User: The target is small nuclear ribonucleoprotein E, a eukaryotic Sm protein of the spliceosome. Where does this nanobody sit on it?

Target sequence: MSSKVQKIMVQPINLIFRYLQNKSRVQIWLFDKTDLRIEGQIIGFDEFMNLVLESAEEVDVKNNTRVKVGRLLLKGDNITLIQGVEQ

Starting nanobody: EVQLVESGGGTVQPGGSLRLSCEVSGTIFPIMMMGWDRQAPGKQRELVATITSSGLPLYADSVKGRFAISRDKDKNTVYLEMNNLKPEDTAVYYCDVRELDRVTERLYHSWGQGTQVTVSS

In silico complex, binder last:
């Protein structure tokens, strides 16, 4: 499937800004846990793409289960991909 | 309590310029982001510009190239230079600040009372 090298995209901070502007819920793919994603609303970020998420959930994509975790700070160096989630 | 005091609003003709200022005091935690929202009559509040603690500016598409956000690193003051103003820029402009307590991971979002910007011919 994917390798760490080919899945690292240049993620313009402008995309993160737009998600914050639109109050969009996002799903975030992690480098080191391919079966786990974090879903939540971005409420803050910095230039290193560290994200503050609210109403966050851990999504187990293999078993299609969710665990509510509330608010968390997600370090930018763990992020592979960010995508918007439909309401 | 955090206080945000906006200034610099007013009435200008289309194509004109204004410079907004916001002085932020009373913060408890490090500032993660400072910015400017606006709300026109009958519209939803929208974030038009933000600047990170290290000075990286970001803009809504509607103002990119016309607005410039900056901050004074020695003071918690943020500025918005607005050039080539258009009637659709008419709104109340609110300064905002987001503080992050890295120990508890809690974000605190505060904003001011706003300053009116009117662009009319």
């Amino acid at each position: 499937m994917s390798s760490k090298v080919q899945k690292i995209m240049v993620q313009p901070i402008n995309l993160i800004f737009r998600y914050l502007q639109n109050k969009s819920r996002v799903q975030i793919w992690l480098f080191d846990k391919t079966d786990l994603r974090i879903e939540g609303q971005i409420i803050g970020f910095d230039e290193f793409m560290n994200l503050v998420l609210e109403s966050a959930e851990e999504v187990d994509v293999k078993n299609n289960t969710r665990v509510k975790v509330g608010r968390l700070l997600l370090k930018g160096d763990n992020i592979t991909l960010i995508q918007g989630v439909e309401q | 309590e955090v206080q945000l005091v906006e200034s610099g609003g007013g009435t200008v003709q289309p194509g004109g310029s204004l410079r907004l200022s916001c002085e932020v005091s009373g913060t408890i935690f490090p500032i993660m982001m400072m910015g400017w929202d606006r709300q026109a009559p009958g519209k939803q509040r929208e974030l038009v510009a933000t600047i990170t603690s290290s000075g990286l500016p970001l803009y809504a598409d509607s103002v990119k190239g016309r607005f410039a956000i900056s901050r004074d690193k020695d003071k918690n003051t943020v500025y918005l230079e607005m050039n080539n103003l258009k009637p659709e820029d008419t709104a109340v402009y609110y300064c905002d600040v987001r503080e992050l307590d890295r120990v508890t991971e809690r974000l605190y979002h505060s904003w001011g009372q706003g300053t009116q910007v009117t662009v009319s011919s």

Model: The site spans a target helix carrying Ile13, Asn14, Phe17, Arg18, Leu20 and Gln21, strands that include Ile43 through Asp46, Val52, Leu72 and Leu73, and the loop residues Glu47 and Arg71. The binder's CDR1 lies against the strands, CDR2 covers the helix and Glu47, and CDR3 reaches from Leu20 to Leu73.

Every structure and binding effect discussed here is a computational prediction, not a measurement. Numbering is sequential along each chain and follows no antibody scheme. Each trial is compared with the parent sequence, the best design up to that point.

User: The binder's Glu105 rests against target Leu73 and hydrogen-bonds to its backbone. What does E105Y do?

Model: It is expected to help, and it enters the parent sequence. Tyr105 keeps the Leu73 contact without the hydrogen bond. Removing a negative charge from beside a hydrophobic side chain may be worth more than that bond.

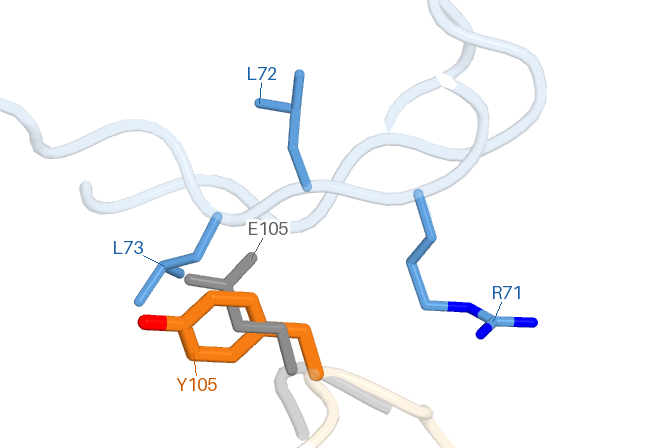
E105Y beside target Arg71, Leu72 and Leu73, with the old side chain gray, the new one orange and target residues blue. Only one of the repeated predictions is pictured each time, with dashes for its possible hydrogen bonds; some don't hold up in repeat predictions, and the text doesn't count them.

User: The binder's Met33 touches target Leu20, Gly44 and Phe45, and its Arg106 lies against the like-charged target Arg71. How about M33I with R106V?

Model: Predicted affinity is far lower, so the parent sequence stays. The variant cannot be placed reliably on the target. Branched isoleucine may fit poorly where flexible methionine lies, but either replacement could be responsible.

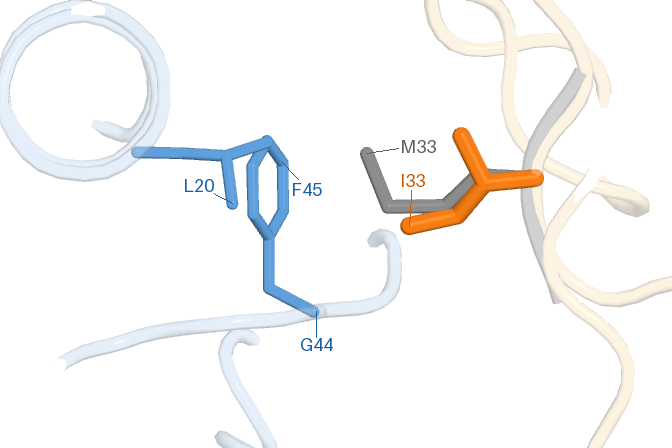
M33I overlaid on the parent's pose, with target Leu20, Gly44 and Phe45.

User: In CDR2, Ser54 hydrogen-bonds to target Glu47, and Leu58 sits among target Ile13, Asn14, Phe17 and Phe45. What of S54R with L58F?

Model: The pair is computed to be favorable, and both are carried forward. Arg54 forms a salt bridge with Glu47 and reaches target Phe48, while Phe58 keeps leucine's neighbors. Charge pairing and fuller aromatic packing could each contribute, apparently outweighing the loss of binder Met33's contact with target Leu20 and binder Leu47's backbone hydrogen bond to target Gln21.

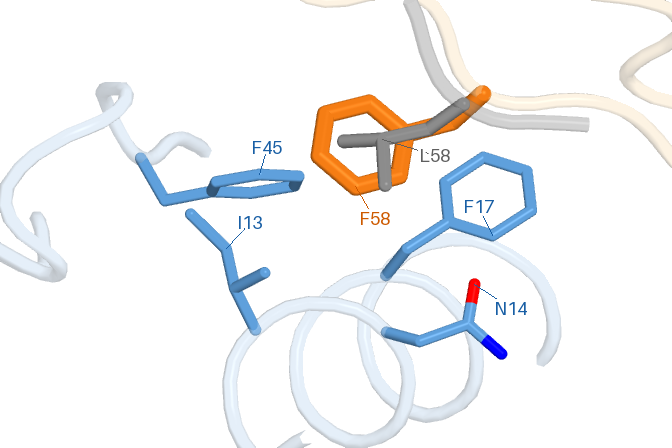
L58F among target Ile13, Asn14, Phe17 and Phe45.

User: The binder's Arg106 still lies against target Arg71. What happens with R106S alone?

Model: That is expected to hurt, and it is dropped. Serine only grazes Arg71. The long arginine's packing seems to be worth more than relief from a neighboring positive charge.

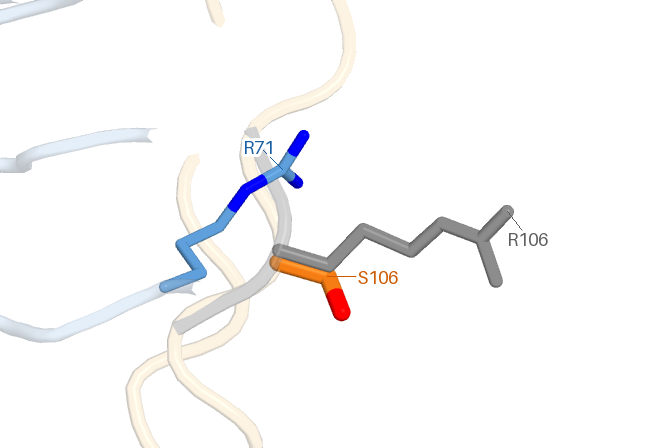
R106S next to target Arg71.

User: In CDR3, Arg98 touches target Leu20 and hydrogen-bonds to the backbone of target Ile43, Tyr105 meets target Leu73, and Leu107 covers target Ile43 and Val52. What about R98Q, Y105V and L107I?

Model: Together they are computed to be strongly unfavorable, and none is kept. Gln98 holds the hydrogen bond but leaves Leu20, and binder Met33 loses target Gly44. Val105 adds target Leu72 and a backbone hydrogen bond to target Arg71, while Ile107 keeps leucine's partners. The lost packing may matter, though these mixed changes do not clearly explain so large a drop.

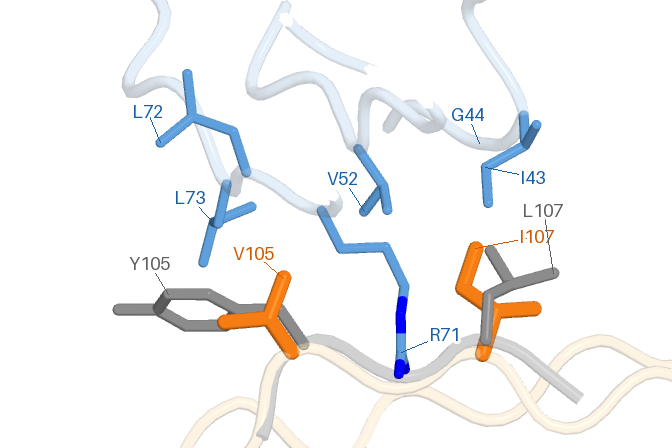
Y105V and L107I with target Ile43, Val52, Arg71, Leu72 and Leu73.

User: The binder's Phe58 nestles against target Ile13, Asn14, Phe17 and Phe45. How does F58D fare?

Model: Predicted affinity is much lower, and Phe58 stays. No dependable binding arrangement emerges, probably because a short, charged side chain is costly to bury in this largely hydrophobic patch.

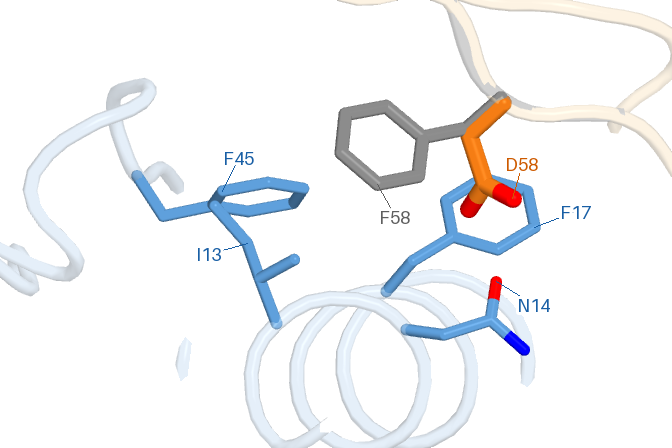
F58D overlaid on the parent's pose, with target Ile13, Asn14, Phe17 and Phe45.

User: And F58G in that same patch, together with L100Y, where the binder's leucine touches target Val52?

Model: This trial is expected to hurt badly and is set aside. Gly58 hardly reaches target Phe17. Tyr100 still meets Val52, but binder Tyr105 loses target Leu73. New contacts from the binder's Met33 and Leu47 to the target helix do not compensate. Losing the ring at 58 is a plausible cause, though it is not isolated here.

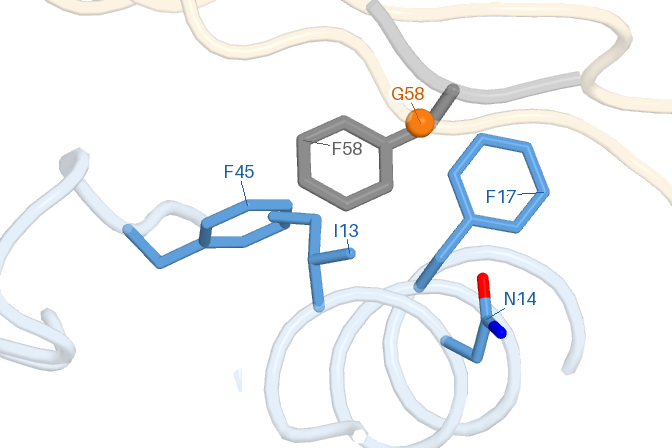
F58G facing target Ile13, Asn14, Phe17 and Phe45.

User: The binder's Arg98 engages target Leu20 and Ile43, while its Thr104 just brushes target Arg71. What do R98F and T104E do?

Model: They are computed to be unfavorable, leaving the parent sequence unchanged. Neither new residue holds a steady target contact, although binder Met33 regains Leu20. Phenylalanine's side chain cannot hydrogen-bond to the Ile43 backbone, which may account for part of the cost.

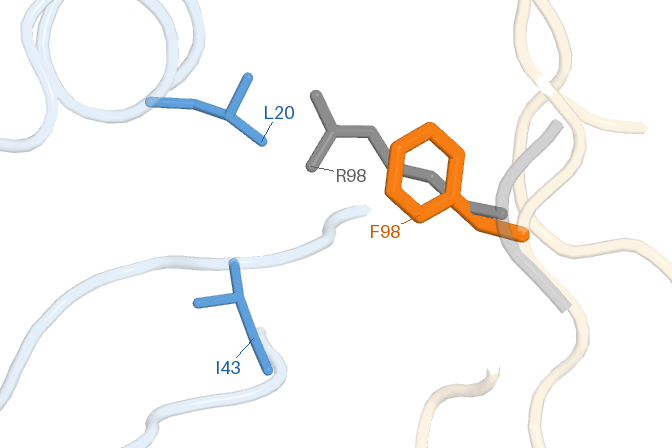
R98F near target Leu20 and Ile43.

User: The binder's Arg54 pairs with target Glu47 and touches target Phe48. What is predicted for R54D?

Model: Far lower predicted affinity, so the replacement is discarded. The complex has no trustworthy pose. The likely reason is repulsion, since aspartate would put a negative charge beside Glu47.

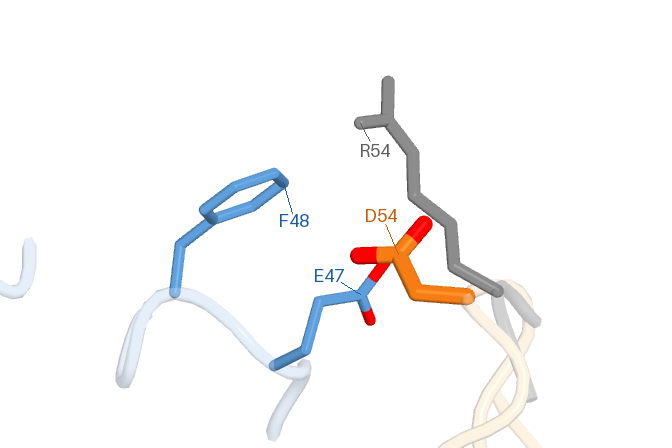
R54D overlaid on the parent's pose, with target Glu47 and Phe48.

User: Suppose that same arginine gets R54S, combined with L107I, where the binder's leucine covers target Ile43 and Val52?

Model: The combination is expected to hurt and is not adopted. Ser54 hydrogen-bonds to target Glu47, but the salt bridge and the contact with target Phe48 disappear, as does binder Thr52's hydrogen bond to Glu47. Ile107 keeps the same partners, which points toward position 54 without proving it responsible.

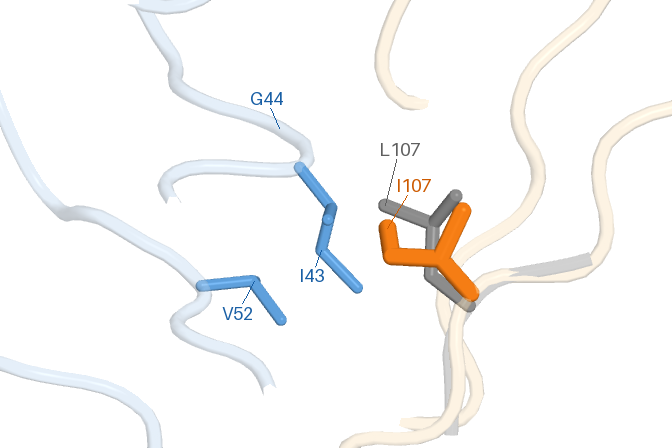
L107I against target Ile43, Gly44 and Val52.

User: The binder's Ser53 skims target Glu47, and its Phe58 occupies the patch around target Phe17. How about S53K with F58W?

Model: These are computed to be highly unfavorable, and neither is retained. The binder's placement is too uncertain to read contacts from. Tryptophan may be too bulky for the patch, or lysine may disturb CDR2.

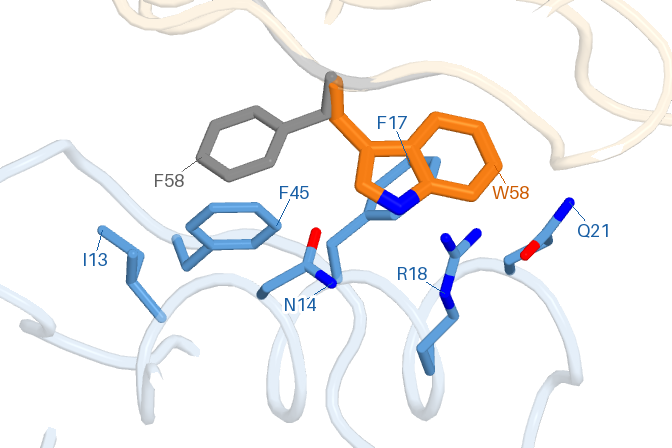
F58W overlaid on the parent's pose, with target Ile13, Asn14, Phe17, Arg18, Gln21 and Phe45.

User: The binder's Tyr59 makes a backbone hydrogen bond to target Arg18, and its Tyr105 leans on target Leu73. What comes of Y59G with Y105R?

Model: Predicted affinity is essentially unchanged, and the parent sequence stands. Gly59 loses that bond and only brushes target Phe17, while Arg105 still lies on Leu73. The binder's Met33, Leu47 and Leu100 gain contacts with target Leu20, Gln21 and Leu73, respectively. Position 105 appears not to need a ring, although gains and losses could be cancelling.

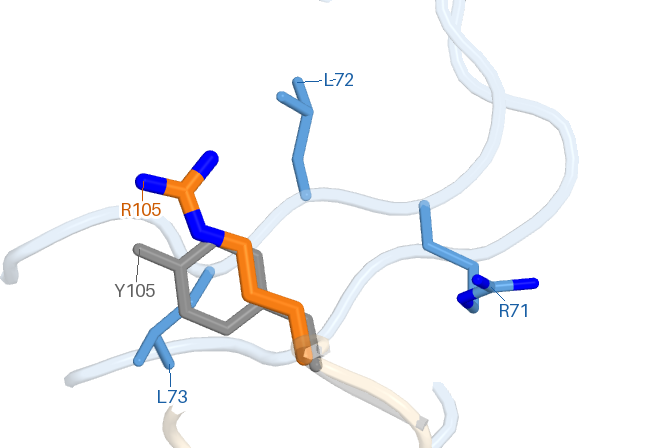
Y105R beside target Arg71, Leu72 and Leu73.

User: What if F58G, at the target's Phe17 patch, is paired with Y105Q, where the tyrosine meets target Leu73?

Model: Predicted affinity is lower, so both are left behind. Gly58 again makes scant contact with Phe17. Gln105 touches Leu73 and hydrogen-bonds to its backbone, and the binder's Met33 and Leu47 gain contacts on the target helix. The drop is milder than with F58G and L100Y, suggesting that the accompanying replacement matters too.

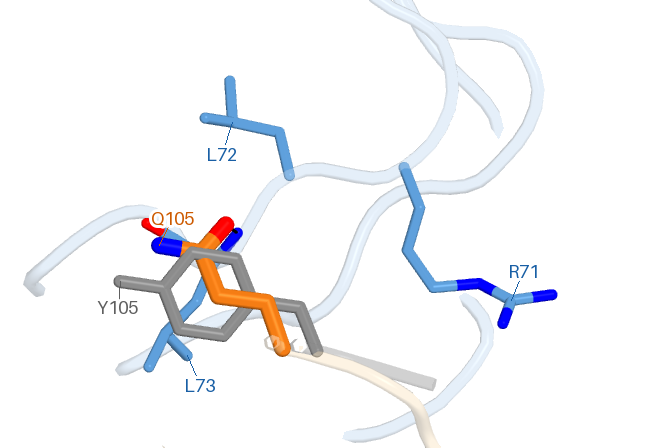
Y105Q beside target Arg71, Leu72 and Leu73.

User: How does F58M alone compare, given the ring's contacts with target Ile13, Asn14, Phe17 and Phe45?

Model: It is computed to be unfavorable, and phenylalanine remains. Met58 keeps the hydrophobic partners but loses Asn14, while binder Met33 regains target Leu20 and binder Leu47 its hydrogen bond to target Gln21. Hydrophobicity alone seems insufficient, and a flat, rigid ring probably fills this space better.

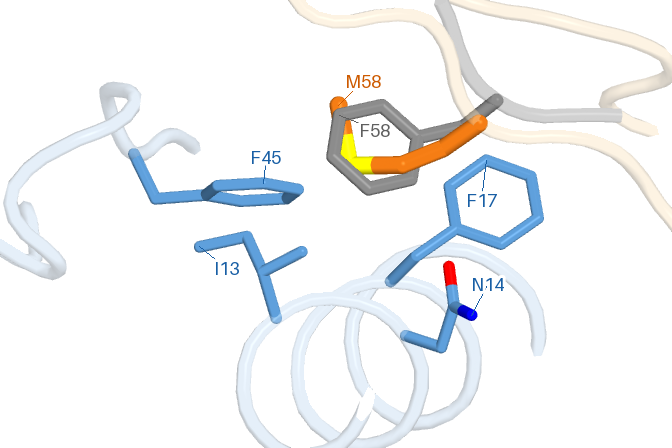
F58M among target Ile13, Asn14, Phe17 and Phe45.

User: In CDR3, Arg98 contacts target Leu20 and Ile43, Leu100 target Val52, and Tyr105 target Leu73. What about R98G, L100I and Y105F?

Model: They are expected to hurt severely, and none goes forward. Gly98 has no stable target contact, Ile100 scarcely reaches Val52, and binder Leu107 loses Val52 as well. Phe105 stays on Leu73. CDR3 seems to loosen its hold on the strands, though no single replacement can be blamed.

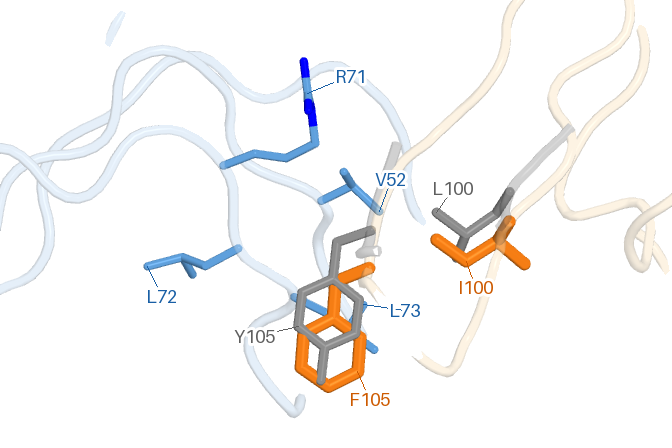
Y105F and L100I with target Val52, Arg71, Leu72 and Leu73.

User: The binder's Thr52 touches target Asp46 and hydrogen-bonds to target Glu47, while its Leu100 rests on target Val52. What do T52A and L100R give?

Model: Much lower predicted affinity, so the parent sequence is kept. There is no credible pose to inspect. Alanine lacks threonine's hydrogen-bonding hydroxyl, and arginine would bring charge to a hydrophobic contact, so either could be costly.

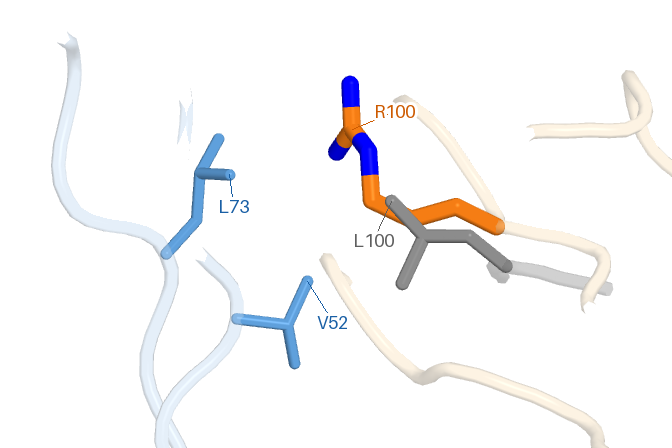
L100R near target Val52 and Leu73.

User: The binder's Thr50 touches target Phe17, and its Tyr59 has the backbone hydrogen bond to target Arg18. And T50E with Y59V?

Model: This pair is computed to be very unfavorable and is rejected. The variant finds no convincing position on the target. Because position 59 accepts glycine in another combination, a charged glutamate against Phe17 is the likelier cause, though valine is not cleared.

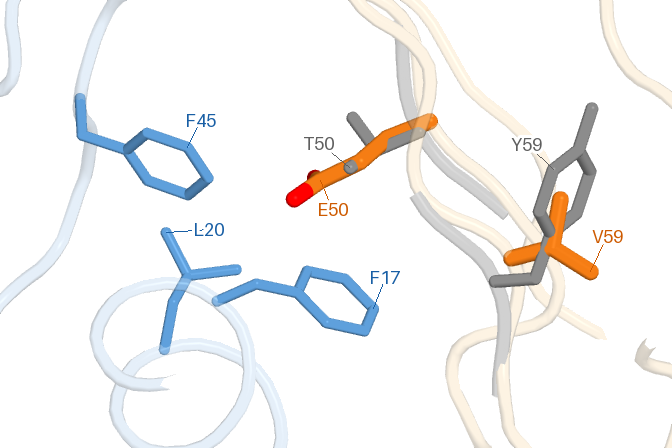
T50E and Y59V overlaid on the parent's pose, with target Phe17, Leu20 and Phe45.

User: The binder's Arg54 contacts target Glu47 and Phe48, its Thr104 grazes target Arg71, and its Tyr105 meets target Leu73. What happens with R54K, T104I and Y105N?

Model: Predicted affinity is higher, and all three join the parent sequence. Lys54 lies against Glu47 without the salt bridge or the Phe48 contact, Ile104 makes a backbone hydrogen bond to Arg71, and Asn105 keeps Leu73. The new bond may reflect a better-seated CDR3, but the contributions cannot be separated.

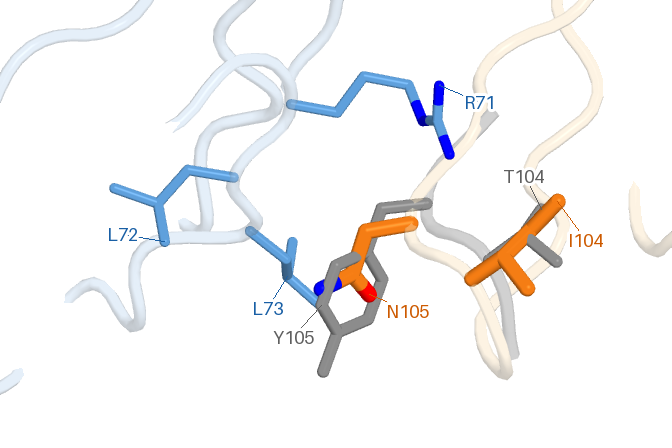
Y105N and T104I beside target Arg71, Leu72 and Leu73.

User: Which design is best overall?

Model: The one just formed, which differs from the start by S54K, L58F, T104I and E105N. Its predicted affinity is far higher than the starting nanobody's, and its interface is modelled with confidence.

Final sequence: EVQLVESGGGTVQPGGSLRLSCEVSGTIFPIMMMGWDRQAPGKQRELVATITSKGLPFYADSVKGRFAISRDKDKNTVYLEMNNLKPEDTAVYYCDVRELDRVINRLYHSWGQGTQVTVSS

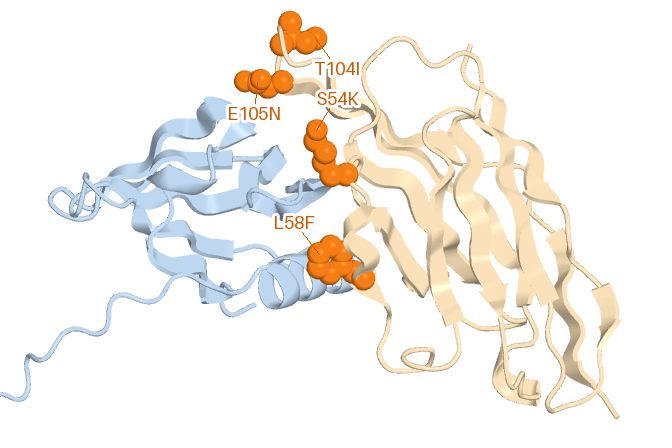
The whole final complex, with the target pale blue, the binder pale orange and side chains that differ from the start as orange spheres.

User: What does this target want from a binder?

Model: The predictions favor phenylalanine at binder position 58, against target Ile13, Asn14, Phe17 and Phe45. Methionine does less well there, and aspartate far less. Beside target Glu47, they favor arginine or lysine at binder position 54, with binder Thr52 supplying a hydrogen bond.

In CDR3, they favor keeping Arg98 on the target's Ile43 backbone and the leucines at 100 and 107 on target Val52. That evidence comes from combined replacements, as does the case for keeping binder Met33, Thr50 and Thr52. Binder Arg106 is preferred to serine despite the nearby target Arg71. Binder position 105 reaches target Leu73 with many side chains, and the best design pairs Asn105 with Ile104.

The predictions argue against acidic residues at binder positions 54 and 58, probably at 50 and 105 too, and against trimming the side chains that cover the target's hydrophobic surface.